# Redesigning a minibinder against an Odoribacter DUF3108 protein

The target was a DUF3108 domain-containing protein from Odoribacter, and the sequence used may be one domain of it. Its binding site consisted mostly of strands, with contributions from the connecting loops, and mixed hydrophobic side chains with polar and charged ones.

Target sequence: MKDQMFFIFTILYLTCSAWITDHKAPFCSVDKGTQLLYQIDSEQAERYYFQQTTEKIENTDSLSVIHYTGTLWDKKRTVVIPSFSFTTSCVQKHVNTYLPNFIHIRKNETCQFTGPGFLLPGSLSVGQHLEDGYMTIQQSSLQTRISQKNRVVTAQTRIKVPAGDFICYKIESNLQTTCLGITTRYKISTWYAQGIGIIKSEIYRENKKLIGRQLLLSIKNK

Starting binder: SDFRERFESIFDRYEEELKRLSPREREKFRALVEFFSNILDSLISGNFDFTNLIFLFMLFEDQLEQVFKFWRRRHRRRRRRGRHFGRDF

Structure prediction before any mutation:
């Protein structure tokens, strides 16, 4: 009788733990009408503003596809890229696993995309090592490869940005790009909040020079 | 494309030094600008499954800069090959 009761409690504990994990939001914006506004700074002293709007969520049994529109402005608020559409895929399995947003891109006229991409799990913990990833893009005789290694969740921390205060997981990785035989190495840090996505991101060359930054300025819900 | 115009702004910063590259190097550099522009244009026109498009834009912008700087240094070394002492800039 005691052994049966311990067994039953163990099963209930494991079931409850899986059920709680199933209810966590993915690390992306999922609510229709949410607008995220980002400030983008580059080393070349260019500042951009990027707005992302969640338009639609399409669900199947095992896959959610979230549709967004984006617009990019320069520092003078002149439109650089008018409204364009893009997506993020999430696998909503029975345990609410978050499928990473990796490129599984259609071939266009001459560009070909290959590789596994970069997995962002739906559940993160400090000290977690994420899988290595890469993406190879080819057009005619030109090729570029983007790879990430040593992807680690280094902290769970509160950060303050113009949009507010957020509890984030910080992911650090070593990133490498190769084109025309020239390899450039970077360190990237990205702070993710559940149900939102990127709160802050910073890209450094190996010599610690900041080359790019993305910062959440505002969230509006409609 | 809209991205081509933004990548080409790098050339404005280096206009005089671009003229010092070989015709072949300049042609390869313009082909690279076309390549990165086509990648980003295909991503925004295709209704595709991709996040963090702005991250790619920043990476490609920096990669263009590093390729240009590499060829500039290499070109300067070739011009100075006959000298005993290294720096004249």

The 89-residue binder met the site with three helices and the loop between helices 2 and 3. All structures and binding effects described here were computed, and none was measured. Each round applied a few swaps to the best binder so far, called the reference, which was initially the starting design.

## Round 1: I44L + F50Y

Binder I44, in helix 2, rested on target I81 and F84, while F50, in helix 3, shared a backbone hydrogen bond with target T87. With I44→L + F50→Y, predicted binding was about the same, so the reference stayed. Both conservative swaps preserved those contacts, and the tyrosine added packing on target F86 and a backbone bond to T88 without evident benefit.

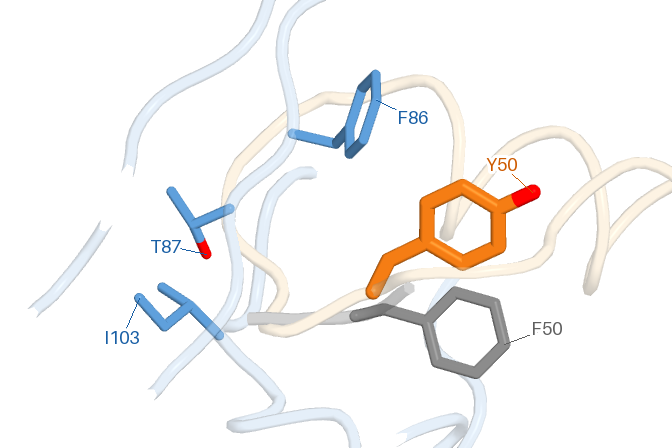
F50→Y near target F86, T87 and I103, with the old side chain gray, the new one orange and target residues blue. Only one of the repeated predictions is pictured each time, with dashes for its possible hydrogen bonds; the description keeps to bonds found in a majority of the models.

## Round 2: T51G + Q63E

In helix 3, T51 touched target T88, and Q63 hydrogen-bonded to target T177 and the I182 backbone. T51→G + Q63→E made little difference to predicted binding and was not kept. Glycine gave up the packing, while glutamate bonded to target T144 instead, perhaps trading one polar contact for a comparable one.

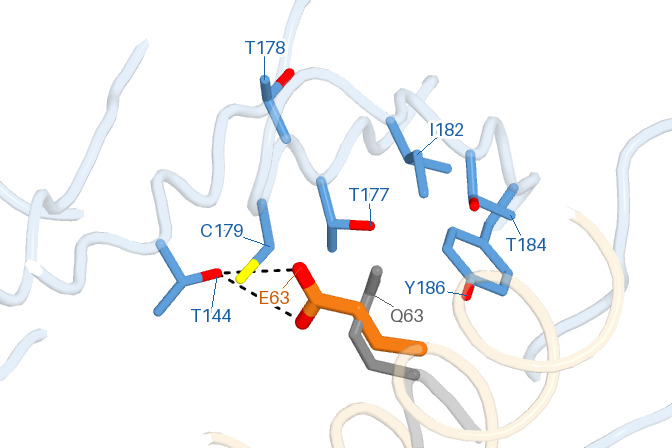
Q63→E among target T144, T177, C179 and I182.

## Round 3: D49N + L59I

Loop residue D49 hydrogen-bonded to target T87 and S89, and L59 in helix 3 lay against target L175, T177 and Y186. The D49→N + L59→I variant was predicted to bind about as tightly as the reference, which remained. Asparagine still bonded to target S89, and isoleucine exchanged target Y186 for I203. Similar size and chemistry probably made both tolerable.

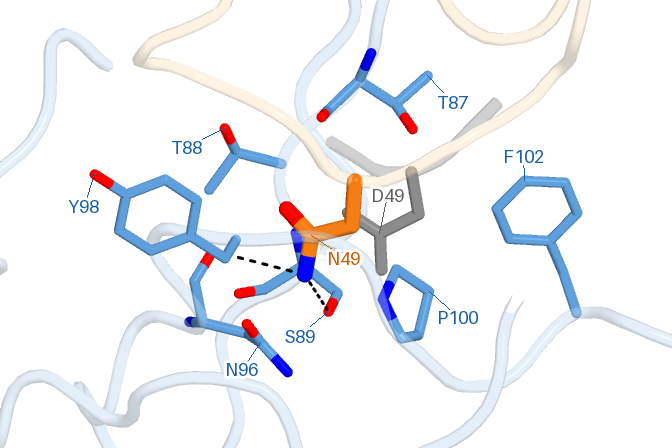
D49→N near target T87, T88, S89 and P100.

## Round 4: I39L + N52S

I39, in helix 2, sat on target F113 and I137, whereas N52 in helix 3 only grazed target I198 and Q214. After I39→L + N52→S, the design was predicted to bind more weakly and was dropped. Leucine additionally reached target C111, and serine bonded to the target T97 backbone, but binder N38 lost its hydrogen bond to target Q139. Leucine's different branching may have displaced this neighbor.

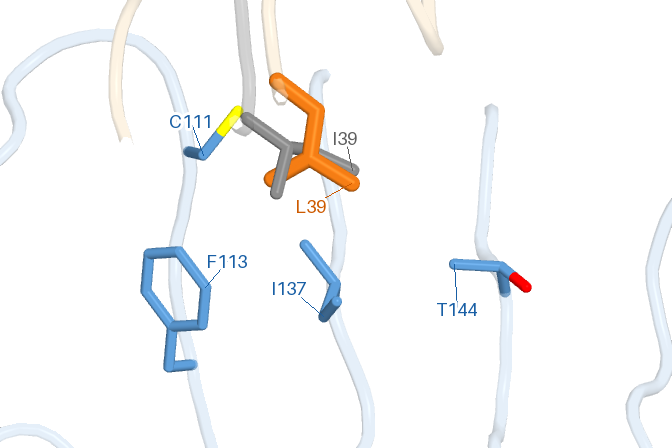
I39→L beside target C111, F113, I137 and T144.

## Round 5: D49E + L59Y

D49→E + L59→Y lengthened the aspartate bonded to target T87 and S89 and enlarged the leucine on target L175, T177 and Y186. The prediction was for weaker binding, and both swaps were discarded. Glutamate retained only part of the loop's hydrogen bonding, and tyrosine left target T177 for I203. Either the disturbed loop or a bulky, polar-tipped ring on a largely hydrophobic patch could have been responsible.

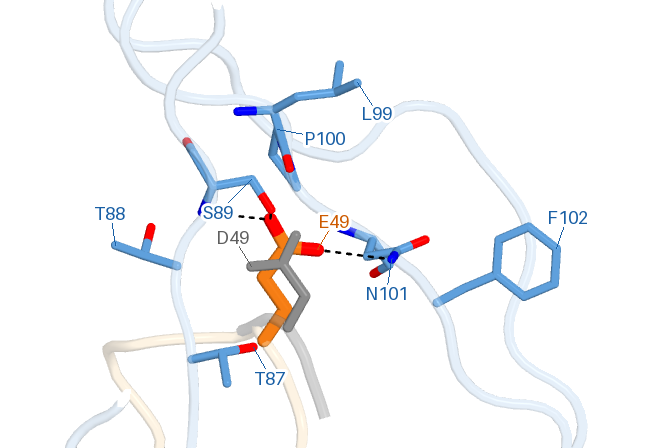
D49→E near target T87, T88 and S89.

## Round 6: S45K + N47G + V67I

S45, in helix 2, had no steady partner, loop residue N47 brushed target S85 and F86, and V67 in helix 3 touched target I182. S45→K + N47→G + V67→I was predicted to bind more tightly and became the reference. G47 formed a backbone hydrogen bond with target T87, I67 added packing on target C179, and K45 found no steady contact. Glycine's flexibility may have helped the loop settle against the strand, although no swap was tested alone.

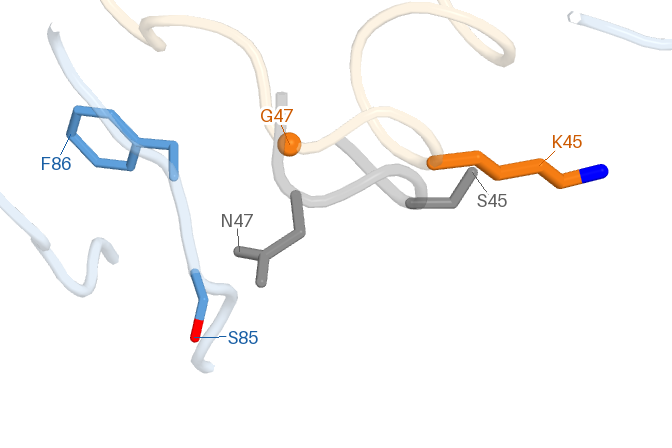
N47→G and S45→K, with target S85 and F86.

## Round 7: I39L + F48W

I39→L + F48→W altered the isoleucine on target F113 and I137 and a loop phenylalanine on target P100. This pair was predicted to bind more weakly and was set aside. Both replacements kept their partners, yet binder N38 again lost target Q139, and binder S42 left target F113. The repeated loss suggested that L39 disturbed helix 2, though tryptophan could have contributed.

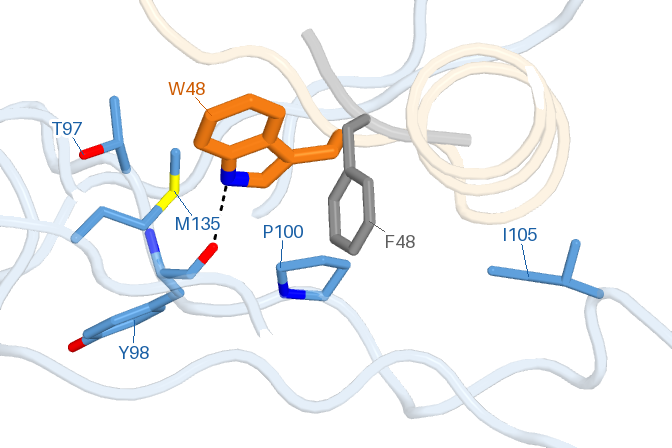
F48→W near target Y98, P100 and I105.

## Round 8: F50W + Q63N

Binder F50 now lay among target F50, L72, I81, F84 and F86, while Q63 bonded to target T144 and T177. Predicted binding held steady with F50→W + Q63→N, and the reference was retained. Tryptophan touched the same hydrophobic cluster, which apparently had room for a larger ring. The shorter asparagine still found hydrogen bonds, to target T177 and Y186.

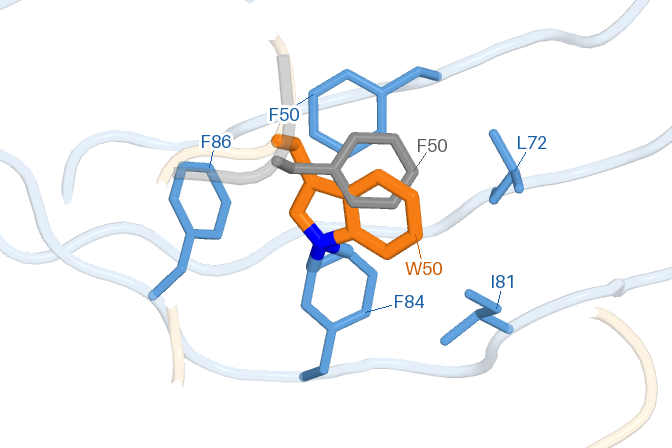
Binder F50→W among target F50, L72, I81, F84 and F86.

## Round 9: M58Q + E61K

In helix 3, M58 contacted target I40, S42 and G212, and E61 leaned on target Q44. M58→Q + E61→K left predicted binding essentially unchanged and was not adopted. Glutamine replaced packing with hydrogen bonds to target S42 and the D41 backbone, possibly an even exchange. Lysine only skimmed target E46, so the charge reversal produced no salt bridge.

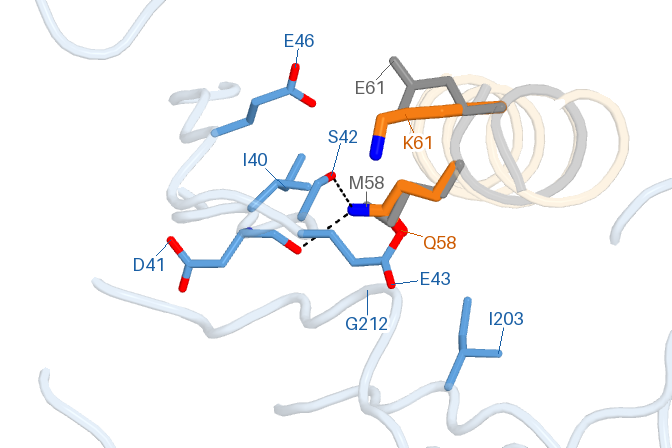
M58→Q and E61→K near target I40, D41, S42 and E46.

## Round 10: I39L + F70Y

I39, on target F113 and I137, was swapped together with F70, which met target I182 from helix 3. Weaker binding was predicted for I39→L + F70→Y, so the reference stood. Tyrosine maintained its contact, but the links from binder N38 to target Q139 and binder S42 to target F113 disappeared. Leucine had now accompanied the same lost hydrogen bond alongside three different swaps, making it the likeliest cause.

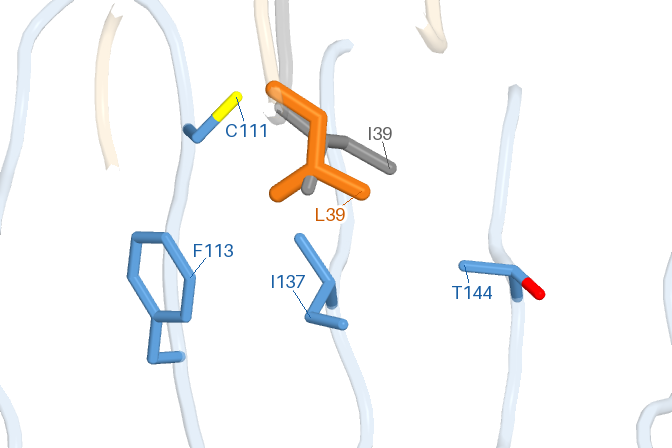
I39→L with target C111, F113, I137 and T144.

## Round 11: D49E + E65K + Q66W

In this reference, D49 only loosely approached the target around T87. In helix 3, E65 sat near the like-charged target E43, and Q66 lay on target T184 and R205. D49→E + E65→K + Q66→W was predicted to bind about equally well and was not carried forward. E49 remained peripheral, lysine removed the like-charge pairing, and tryptophan kept only target T184. Small gains and losses may have canceled.

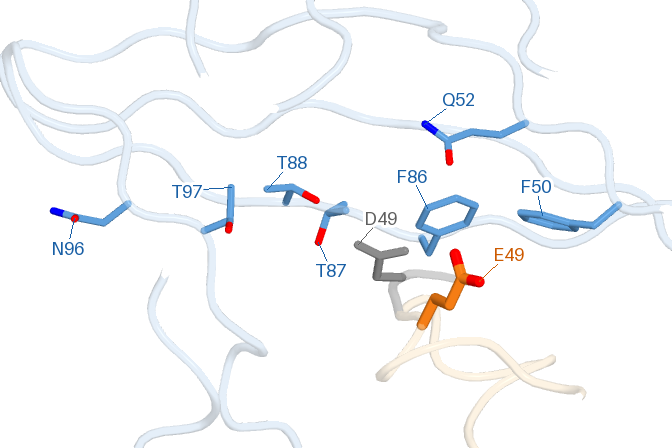
D49→E near target F86, T87, T88 and N96.

## Round 12: R6N + D49K

R6, in helix 1, formed a salt bridge with target D74 and touched target V80, while D49 had only glancing contacts. With R6→N + D49→K, the binder was predicted to bind more weakly, and the pair was rejected. The short, neutral asparagine lost both partners. Lysine rested on target T87, but binder G47 lost its backbone bond there. Either loss offered a plausible explanation.

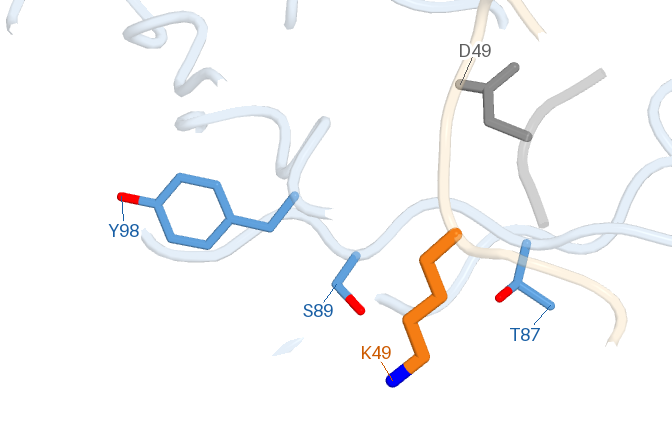
D49→K near target T87, S89 and Y98, with the old binder laid onto the new pose.

## Round 13: G46N + L53E

G46, in helix 2, had no steady contact, and L53 in helix 3 scarcely reached target I81. G46→N + L53→E yielded a new reference, predicted to bind more tightly. Asparagine merely grazed target E109, and glutamate target T97 and Y98, so their own contacts did not explain the gain. The effect may have been indirect, since binder F3 and R6 gained packing on target Y48, and binder I10 on target Q44.

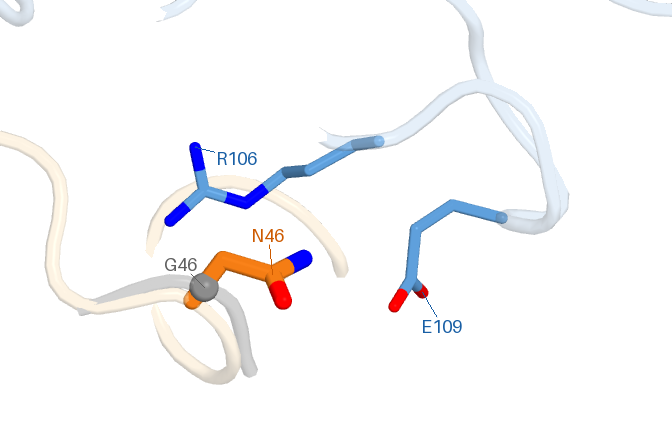
G46→N near target R106 and E109.

## Round 14: F3Y + I54L

F3, in helix 1, nestled against target Y48, L72, V80 and I81, and I54 in helix 3 touched target I40. The F3→Y + I54→L design was predicted to bind more weakly and went no further. Leucine held its contact, but tyrosine lost target Y48 and L72, and binder R6 lost its salt bridge to target D74. The added hydroxyl may have fitted poorly and shifted helix 1.

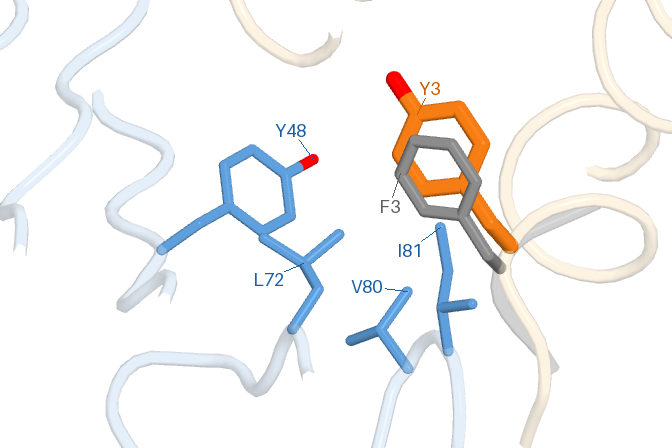
F3→Y among target Y48, L72, V80 and I81.

## Round 15: R26H + N52Q

R26, in helix 2, had no steady target partner, while N52 rested on target T97. Tighter binding was predicted for R26→H + N52→Q, which became the reference. Histidine made no steady contact and glutamine only faint ones, leaving the cause unclear. Elsewhere, binder F36 gained packing on target C179, and binder Q63 bonded to target T177 and the I182 backbone, perhaps reflecting a slightly altered fit.

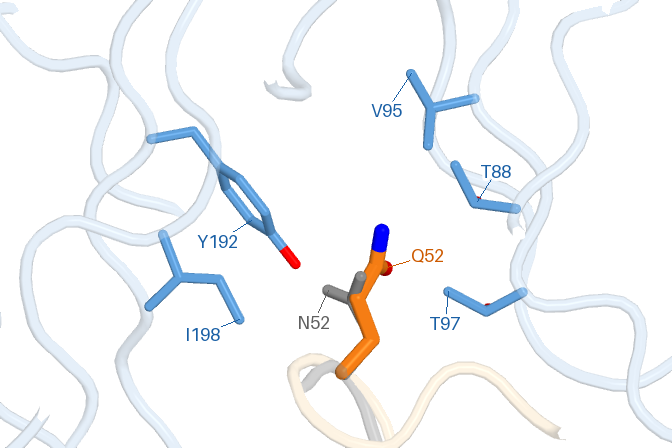
N52→Q near target T97, Y192 and I198.

## Round 16: I39V + D49L + F70D

I39 still lay on target F113 and I137, D49 now hydrogen-bonded to target T88, and F70 touched target I182. I39→V + D49→L + F70→D was predicted to bind more weakly and was abandoned. The smaller valine lost target F113, leucine had no steady contact, and aspartate placed a charge against hydrophobic target I182. Any of these could have been costly.

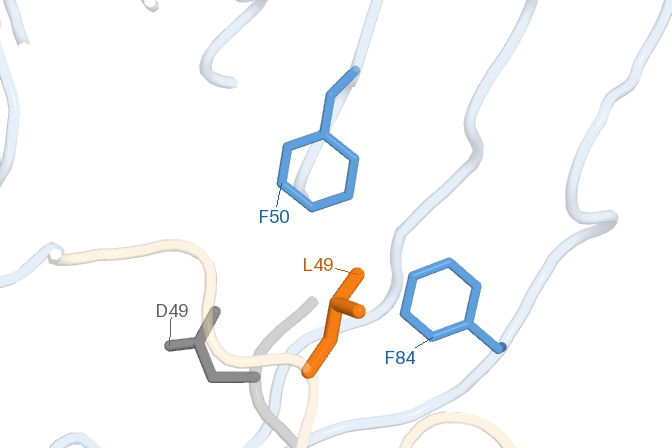
D49→L with target F50 and F84, the old binder laid onto the new pose.

## Round 17: Q52Y + E53S

Binder Q52 lightly touched target T97, Y192 and I198, and E53 brushed target M135. Q52→Y + E53→S brought no clear change in predicted binding, and the reference stayed. Tyrosine packed on target Y98, F118 and M135, while serine had no steady partner. Losses elsewhere, including binder F48 on target I105, may have offset the added packing.

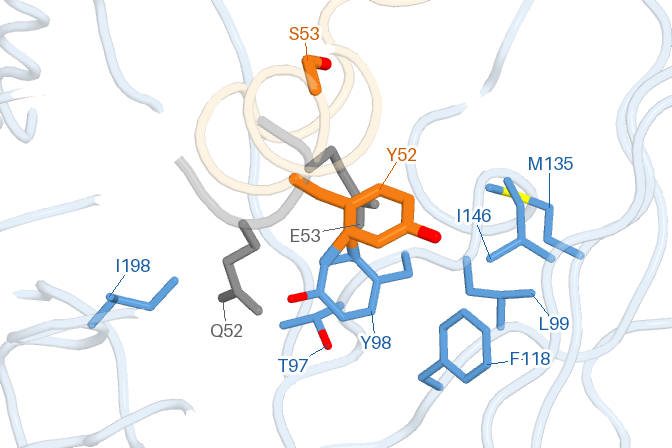
Q52→Y and E53→S near target Y98, F118 and M135.

## The combined swaps and what the target wants

The best design was the reference from round 15, carrying R26→H + S45→K + G46→N + N47→G + N52→Q + L53→E + V67→I. It was predicted to bind far more tightly than the start, with a confidently modelled interface in which binder K45 also formed a salt bridge with target E109.

Final binder: SDFRERFESIFDRYEEELKRLSPREHEKFRALVEFFSNILDSLIKNGFDFTQEIFLFMLFEDQLEQIFKFWRRRHRRRRRRGRHFGRDF

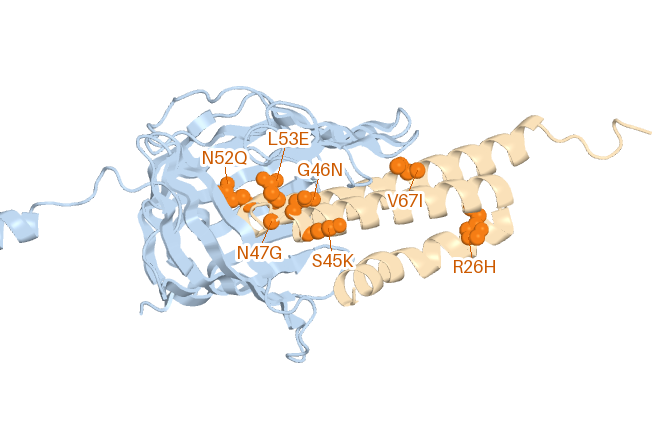
The whole final complex, with the target pale blue, the binder pale orange and side chains that differ from the start as orange spheres.

The predictions favored a broad hydrophobic interface supported by specific polar contacts, although swaps were always judged in groups. In helix 1, they favored phenylalanine at position 3, against target Y48, L72, V80 and I81, and arginine at 6, paired with target D74. In helix 2, they favored isoleucine at 39 on target F113 and I137, with binder N38 bonded to target Q139. In the loop, glycine at 47 allowed a backbone bond to target T87.

Along helix 3, the models accepted a large aromatic at position 50, an aliphatic side chain at 59 against target L175, and a hydrogen-bonding one at 63 near target T177. Binder I67 and F70 covered target I182. The swaps kept at 26, 46, 52 and 53 made little direct contact, so they offered no clear rule.

The predictions argued most consistently against replacing binder I39 with leucine. More tentatively, they disfavored valine there, tyrosine at 3 or 59, loss of arginine at 6, lysine or leucine at 49, and aspartate at 70. New contacts seldom improved predicted binding when established ones were lost.